Side-chain variation in a minibinder against ParA

The target is the plasmid partitioning protein ParA from the Pseudomonas syringae group, possibly a single domain of it.

Target sequence: MSLHLCRIVDGELWIKSQRVCMPYPVDTFLLSGGKVLIRLEPSAGKVFNRNIFAILMTGEVLWQIDESPHGTQADKPFISLCCDDNDQIVVGCWNGVTYAVDAENGEIRVIQFDK

Starting binder sequence: NPIPVITISGIEVILKGRMVTVSFDLESEGEIFPFSQEILLKKFITDPEKIKRIAVRRIRKNFGAGDNAKYVKDEDGNQVKFVIDPNIKFTQQ

Co-folded model of the target and the binder:
Amino acid sequence: MSLHLCRIVDGELWIKSQRVCMPYPVDTFLLSGGKVLIRLEPSAGKVFNRNIFAILMTGEVLWQIDESPHGTQADKPFISLCCDDNDQIVVGCWNGVTYAVDAENGEIRVIQFDK
Amino acid sequence: NPIPVITISGIEVILKGRMVTVSFDLESEGEIFPFSQEILLKKFITDPEKIKRIAVRRIRKNFGAGDNAKYVKDEDGNQVKFVIDPNIKFTQQ
Repeated sequence: MSLHLCRIVDGELWIKSQRVCMPYPVDTFLLSGGKVLIRLEPSAGKVFNRNIFAILMTGEVLWQIDESPHGTQADKPFISLCCDDNDQIVVGCWNGVTYAVDAENGEIRVIQFDK
Repeated sequence: NPIPVITISGIEVILKGRMVTVSFDLESEGEIFPFSQEILLKKFITDPEKIKRIAVRRIRKNFGAGDNAKYVKDEDGNQVKFVIDPNIKFTQQ
């Protein structure tokens, strides 16, 4: 069972006994299609907009999410990562736009422009 | 050798608008790991039993368990017993 091999301890992702190093603490994770999707929480004052990764069970990064092309603010990280009730991956961006994420390549498409 | 067991327990489901927050404990090999996940409903749903079923279905999908499956397979193809405690705490905010 892949998920029981996967956990977050003090903001670090572990797969079995191997720590997967990330530039910022891991805040949220979920499983999708045999992959671990994680959202990082960047440090205050740091701009890190592409803060969602898909990690293979080997620890290898499969993809990093596309940056939102909307809005004029420089600091617009993703602030949520969840599924909908049809198992579509849904991310909310700081700019107020909600996207669906392609689980195989990290490409985004708008599903809602307003909160 | 006994078949390893994964136990899901302490399921709590919180409904706020269209957001369902599901939290639970996973016990594996004597260790307990807390999990929390969110599910965004496409439509407003007010029936607590339907929300609980959606939450359980999501938990089963996370662990590769089909409906009512009592066993799943790990990465090596080995059987692992999968148990869900049916007690679910539901809260609407």

All structures here are predicted, and every effect on binding comes from a computational assessment of the interface rather than an experiment.

The first candidate makes the edit E38L in strand 4 of the starting binder, the initial reference, and predicted binding is far weaker. Binder E38 pairs its backbone with that of target C83, whereas the leucine variant cannot be placed reliably on the target. Leucine has the same backbone groups, so this contact alone does not explain the loss.

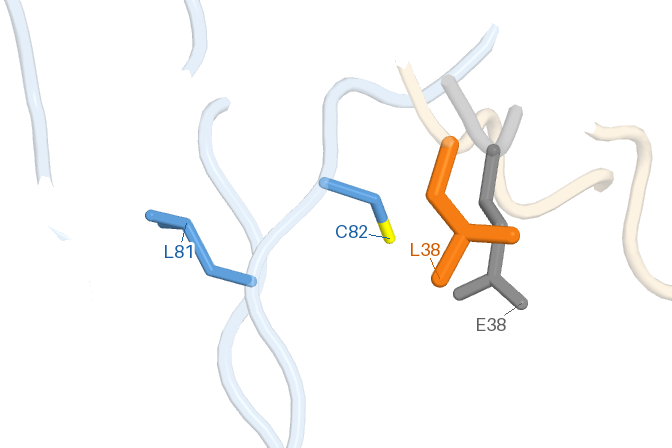
E38L near target L81 and C82, with the old side chain gray, the new one orange and target residues blue. These views use one predicted model apiece and draw its polar contacts as dashes; the text follows the consensus of the predictions, so the two can differ.

With I39F, one step along the strand, predicted affinity is much lower. Binder I39 rests against target D84 and D85, and the variant has no dependable binding geometry. The aromatic ring may be too bulky for this site.

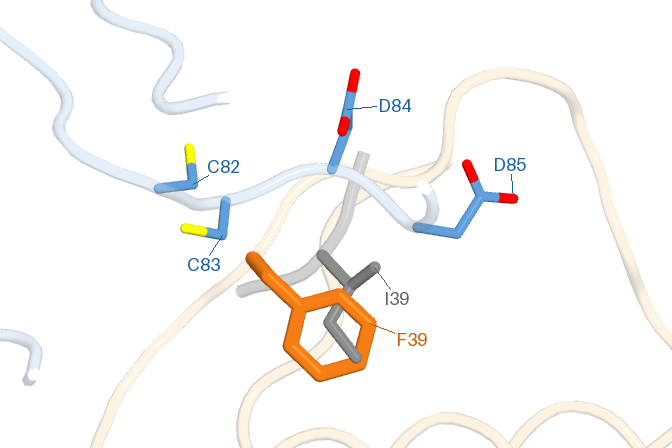
I39F alongside target C82, C83, D84 and D85.

L26A shortens a side chain in binder strand 3, and the modelled interface improves. The leucine lies against target H4, while alanine only grazes target L5. Binder I6 also leaves H4, and binder K42 leaves target N86, but strand 4 gains contacts: E31 forms a salt bridge with target R7, the I32 backbone hydrogen-bonds to that arginine, and F33 meets target C6. Removing bulk may let the neighbouring strand settle closer. This candidate becomes the reference.

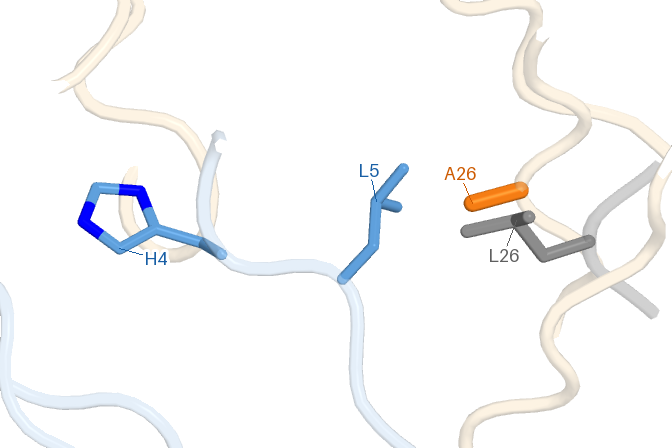
L26A with target H4 and L5.

Computed binding goes up when S28Y is added, also in strand 3. Serine scarcely reaches target M1 and L5, but tyrosine packs against target L3 and L5, and binder F63 joins it on L5. The ring plausibly covers these hydrophobic leucines well enough to offset the contacts that binder K42, N62 and E75 lose with target D85, L31 and S2, respectively. The reference now carries L26A+S28Y.

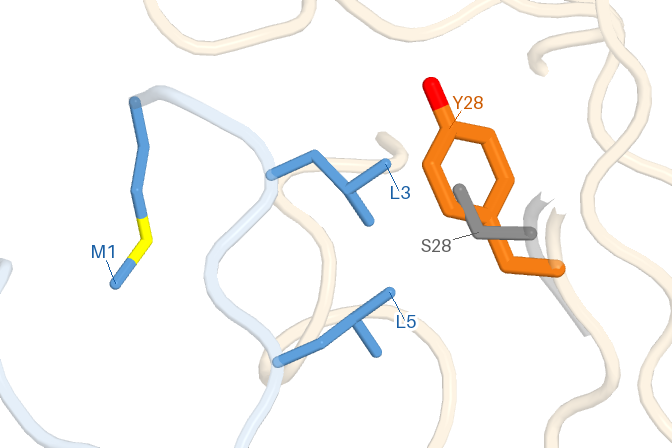
S28Y beside target M1, L3 and L5.

Y28S+I54K gives weaker predicted binding. In binder helix 1, K54 makes a salt bridge with target D85, where isoleucine has no consistent partner. The restored serine, however, only brushes target L5, which also loses binder I6 and F63, and the backbone pairing of binder K73 with target L3 disappears. The new charge pair apparently cannot compensate, although its own effect is not isolated.

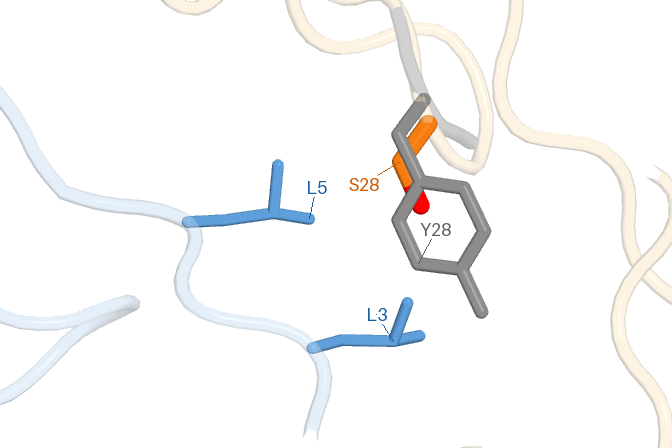
Y28S with target L3 and L5.

R58A, in helix 1, leaves predicted affinity essentially unchanged, and the reference stands. Binder R58 hydrogen-bonds to the backbone of target L31, lies against target C83 and forms a salt bridge with target D87. Alanine does none of this, though binder N62 gains contact with L31. A well-connected side chain can thus be dispensable in the model.

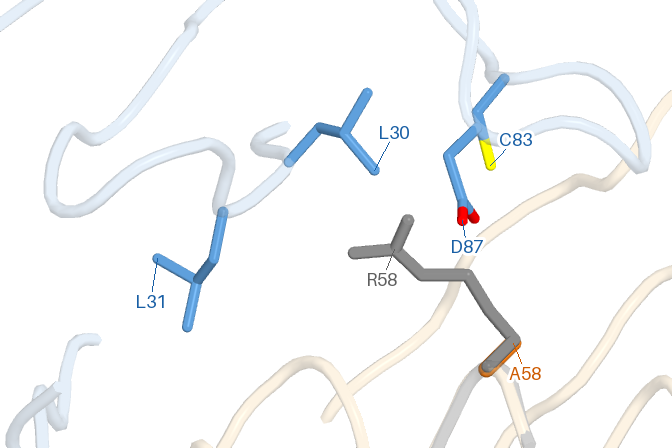
R58A among target L30, L31, C83 and D87.

Under Y28R+K73L, the modelled interface deteriorates sharply. Binder R28 lies on target H4 instead of covering L3 and L5, and position 73, in strand 5, trades its pairing with target L3 for a backbone hydrogen bond to target S2. The binder shifts, gaining contacts with target C82 and Q112 while its I6 and F33 leave target L5 and its I32 releases target R7. A charged group may suit the leucine patch poorly, but either edit could be responsible.

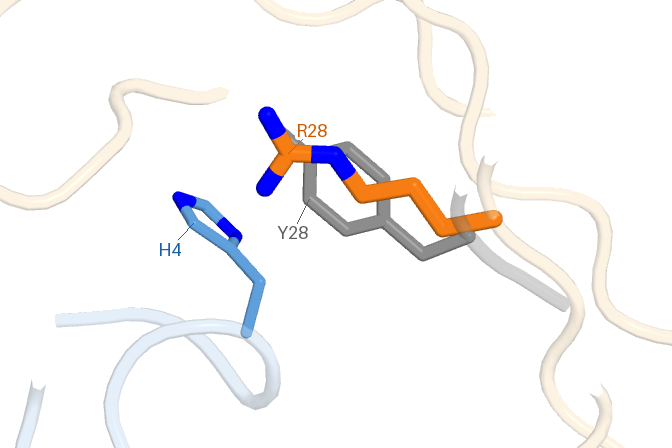
Y28R near target H4, with the old binder superimposed on the new pose.

For K73F alone, computed binding goes down. Phenylalanine keeps the backbone pairing with target L3, and binder N62 gains contact with target L31, so the contacts offer no clear cause. Lysine may simply suit the surroundings better than a large hydrophobic ring.

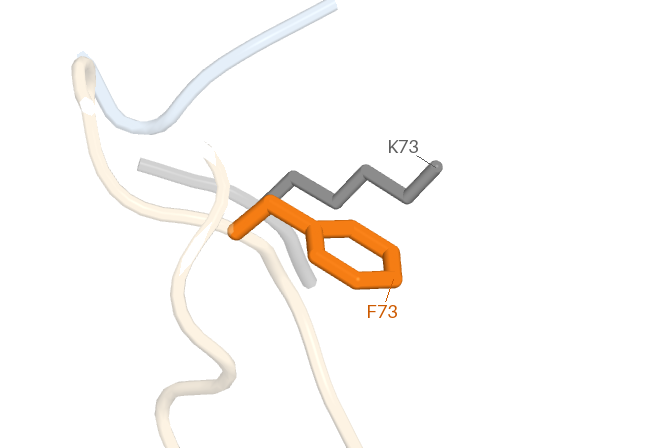
K73F, with no target residue near enough to draw.

The candidate I32E+N62F has much lower predicted affinity. Binder position 32 loses its backbone hydrogen bond to target R7, and the glutamate hardly reaches that arginine despite their opposite charges. In helix 1, F62 sits more fully on target L31 than asparagine does, but binder I6 and F63 both leave target L5. These losses may outweigh the local gain, and the two edits cannot be judged separately.

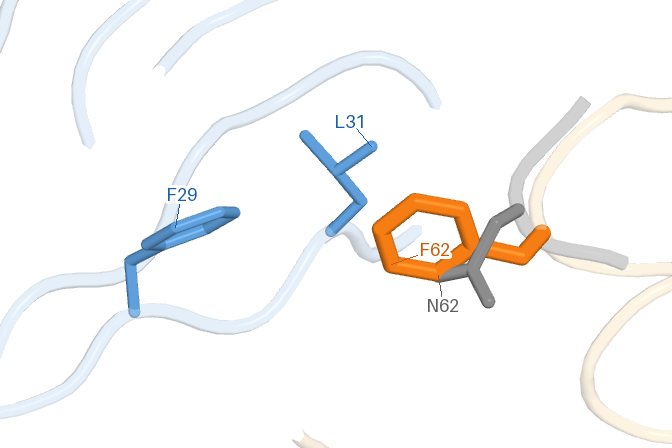
N62F next to target F29 and L31.

Predicted binding is weaker with Y28S+E75Q. Serine again gives up the tyrosine's packing on target L3 and L5, and binder F63 and K73 lose their hold on L3. In a binder loop, E75 has a salt bridge with target K16, whereas the neutral glutamine rests on target M57. Both losses could contribute.

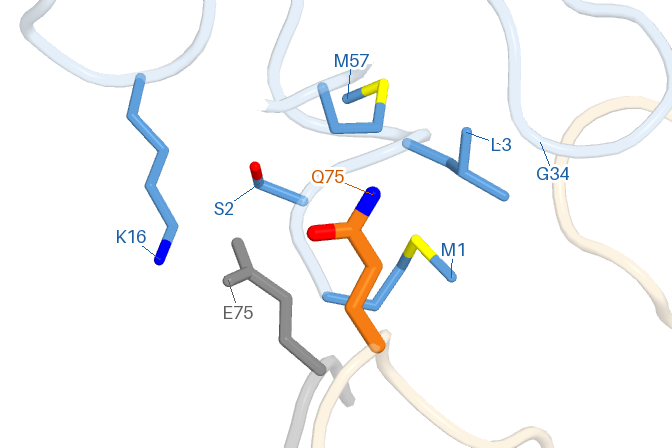
E75Q with nearby target residues, including S2, L3, K16 and M57.

I39V makes little difference to computed binding and is not kept. Valine touches target D84 and D85 just as isoleucine does, while binder K42 exchanges a salt bridge with D84 for a backbone hydrogen bond to D85. Taken with I39F, this suggests that the position prefers a compact, beta-branched side chain, a type well suited to strands.

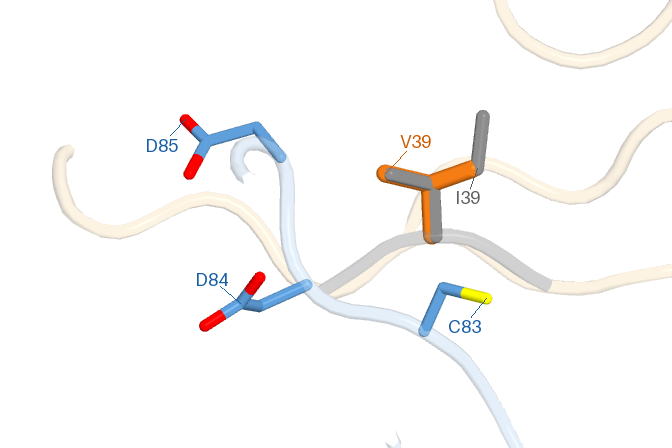
I39V against target C83, D84 and D85.

With F24Y+S36H, in strands 3 and 4, the modelled interface improves. Neither residue at binder position 24 makes sustained contact with the target, and H36 adds only a glancing touch on target F29, where serine has none. Elsewhere, the binder's K42 backbone bonds to target D85 and its N62 meets target L31, while binder I6 and F63 leave target L5 and binder V80 leaves target L3. The benefit may be indirect and cannot be assigned to one edit. Both enter the reference.

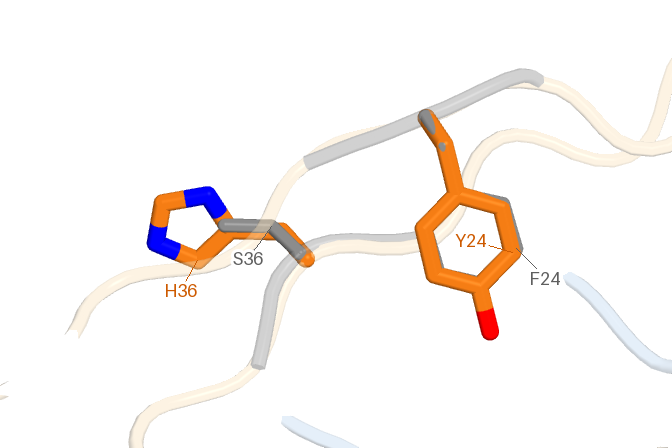
S36H and F24Y, with no target residue close enough to show.

Predicted affinity holds about level after H36L, so histidine stays. Leucine skims target F29 just as lightly, which suggests that the chemistry of the imidazole ring is not essential here.

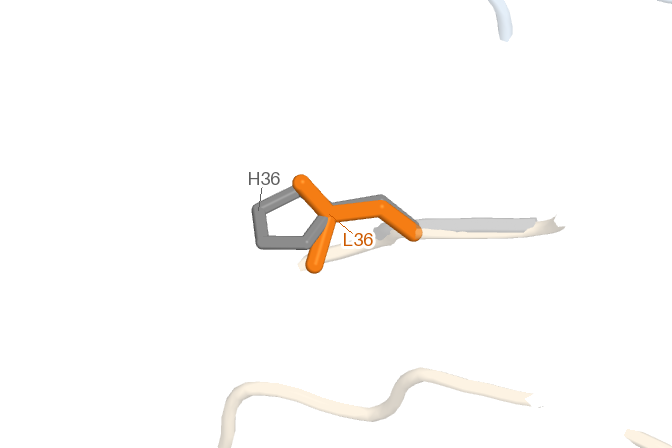
H36L, with no target residue within drawing range.

R58P sends computed binding down. Like alanine, proline gives up the arginine's contacts with target L31, C83 and D87. Since alanine is tolerated in the previous reference, the likelier cause is distortion of binder helix 1, as proline restricts the backbone and lacks the amide hydrogen used in helical hydrogen bonds.

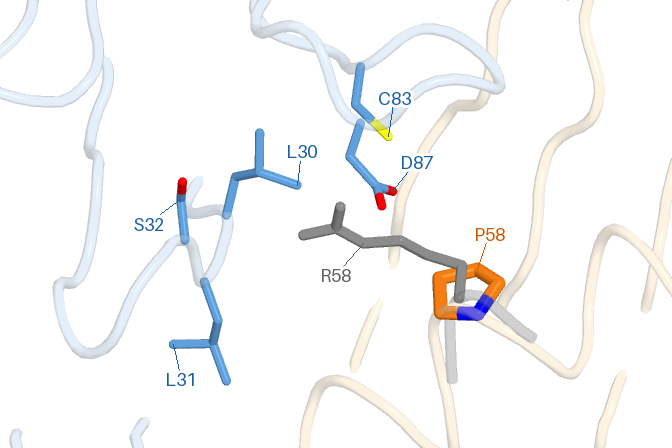
R58P near target L30, L31, S32, C83 and D87.

The loop edit K42L yields much the same predicted binding and is not carried forward. Leucine loses the salt bridge with target D84 but packs against that residue, as binder L40 now does too. It also keeps the contact with target N86 and the backbone hydrogen bond to target D85, so the positive charge appears optional.

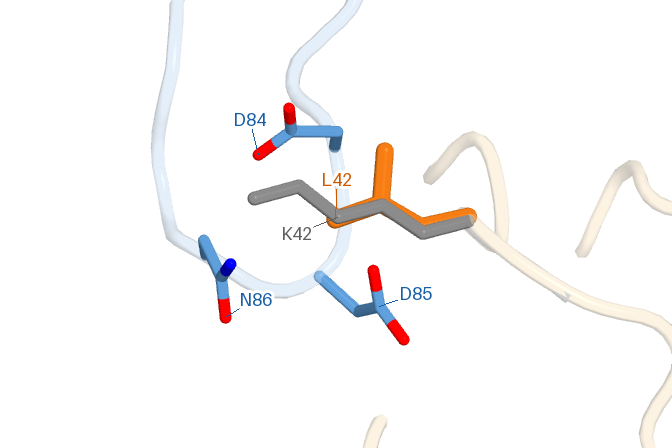
K42L beside target D84, D85 and N86.

When L40N+R58E is introduced, the modelled interface deteriorates severely. Binder L40 pairs its backbone with target C83 and D85, whereas N40 has no lasting contact. At binder position 58, the salt bridge with target D87 gives way to a negative charge close to target D27. Binder E31, F33 and I39 also lose target R7, C6 and D84, respectively. Disrupted strand pairing and charge repulsion are both plausible causes.

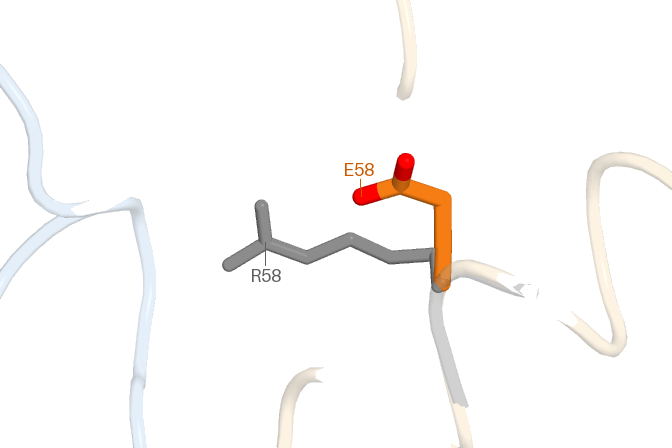
R58E, with the old binder overlaid on the new pose and no target residue close enough to draw.

The best design overall carries F24Y+L26A+S28Y+S36H, and its predicted binding is far stronger than that of the start, with a confidently modelled interface.

Final binder sequence: NPIPVITISGIEVILKGRMVTVSYDAEYEGEIFPFHQEILLKKFITDPEKIKRIAVRRIRKNFGAGDNAKYVKDEDGNQVKFVIDPNIKFTQQ

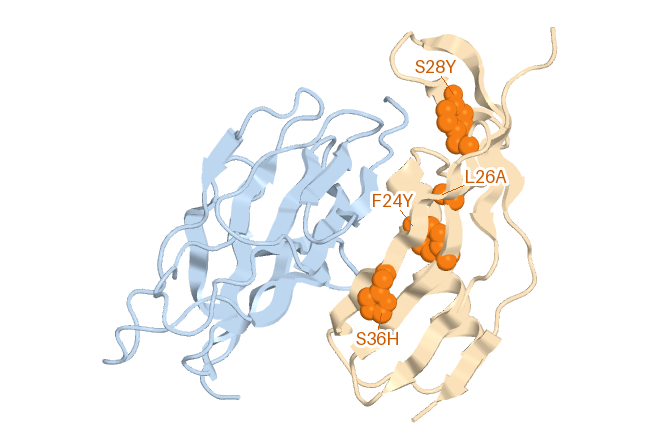
The whole final complex, with the target pale blue, the binder pale orange and the side chains that differ from the start as orange spheres.

Against this target, the predictions favor a binder anchored through strand 4. Binder E38 and L40 make backbone hydrogen bonds with the target's C83 to D85 segment, with a compact isoleucine or valine between them. Along the same strand, binder E31 and the I32 backbone engage target R7, while the rings of binder F33 and F35 cover target L5, C6, F29 and L31. Helix 1 presents the basic R57, R58 and K61 to target D87. Near the target's N terminus, the preferred arrangement is a small residue at binder position 26, tyrosine at 28 over target L3 and L5, and lysine at 73 pairing with the L3 backbone. Binder Y24 and H36 are favored as a pair.

The predictions tolerate leucine at binder positions 36 and 42 and alanine at 58, but argue against leucine at 38, phenylalanine at 39 or 73, and proline at 58. They also disfavor I32E+N62F, L40N+R58E and every tested combination that removes binder Y28. An added salt bridge or hydrophobic contact seems to offer little when backbone bonding or coverage of the target's leucines is lost along with it.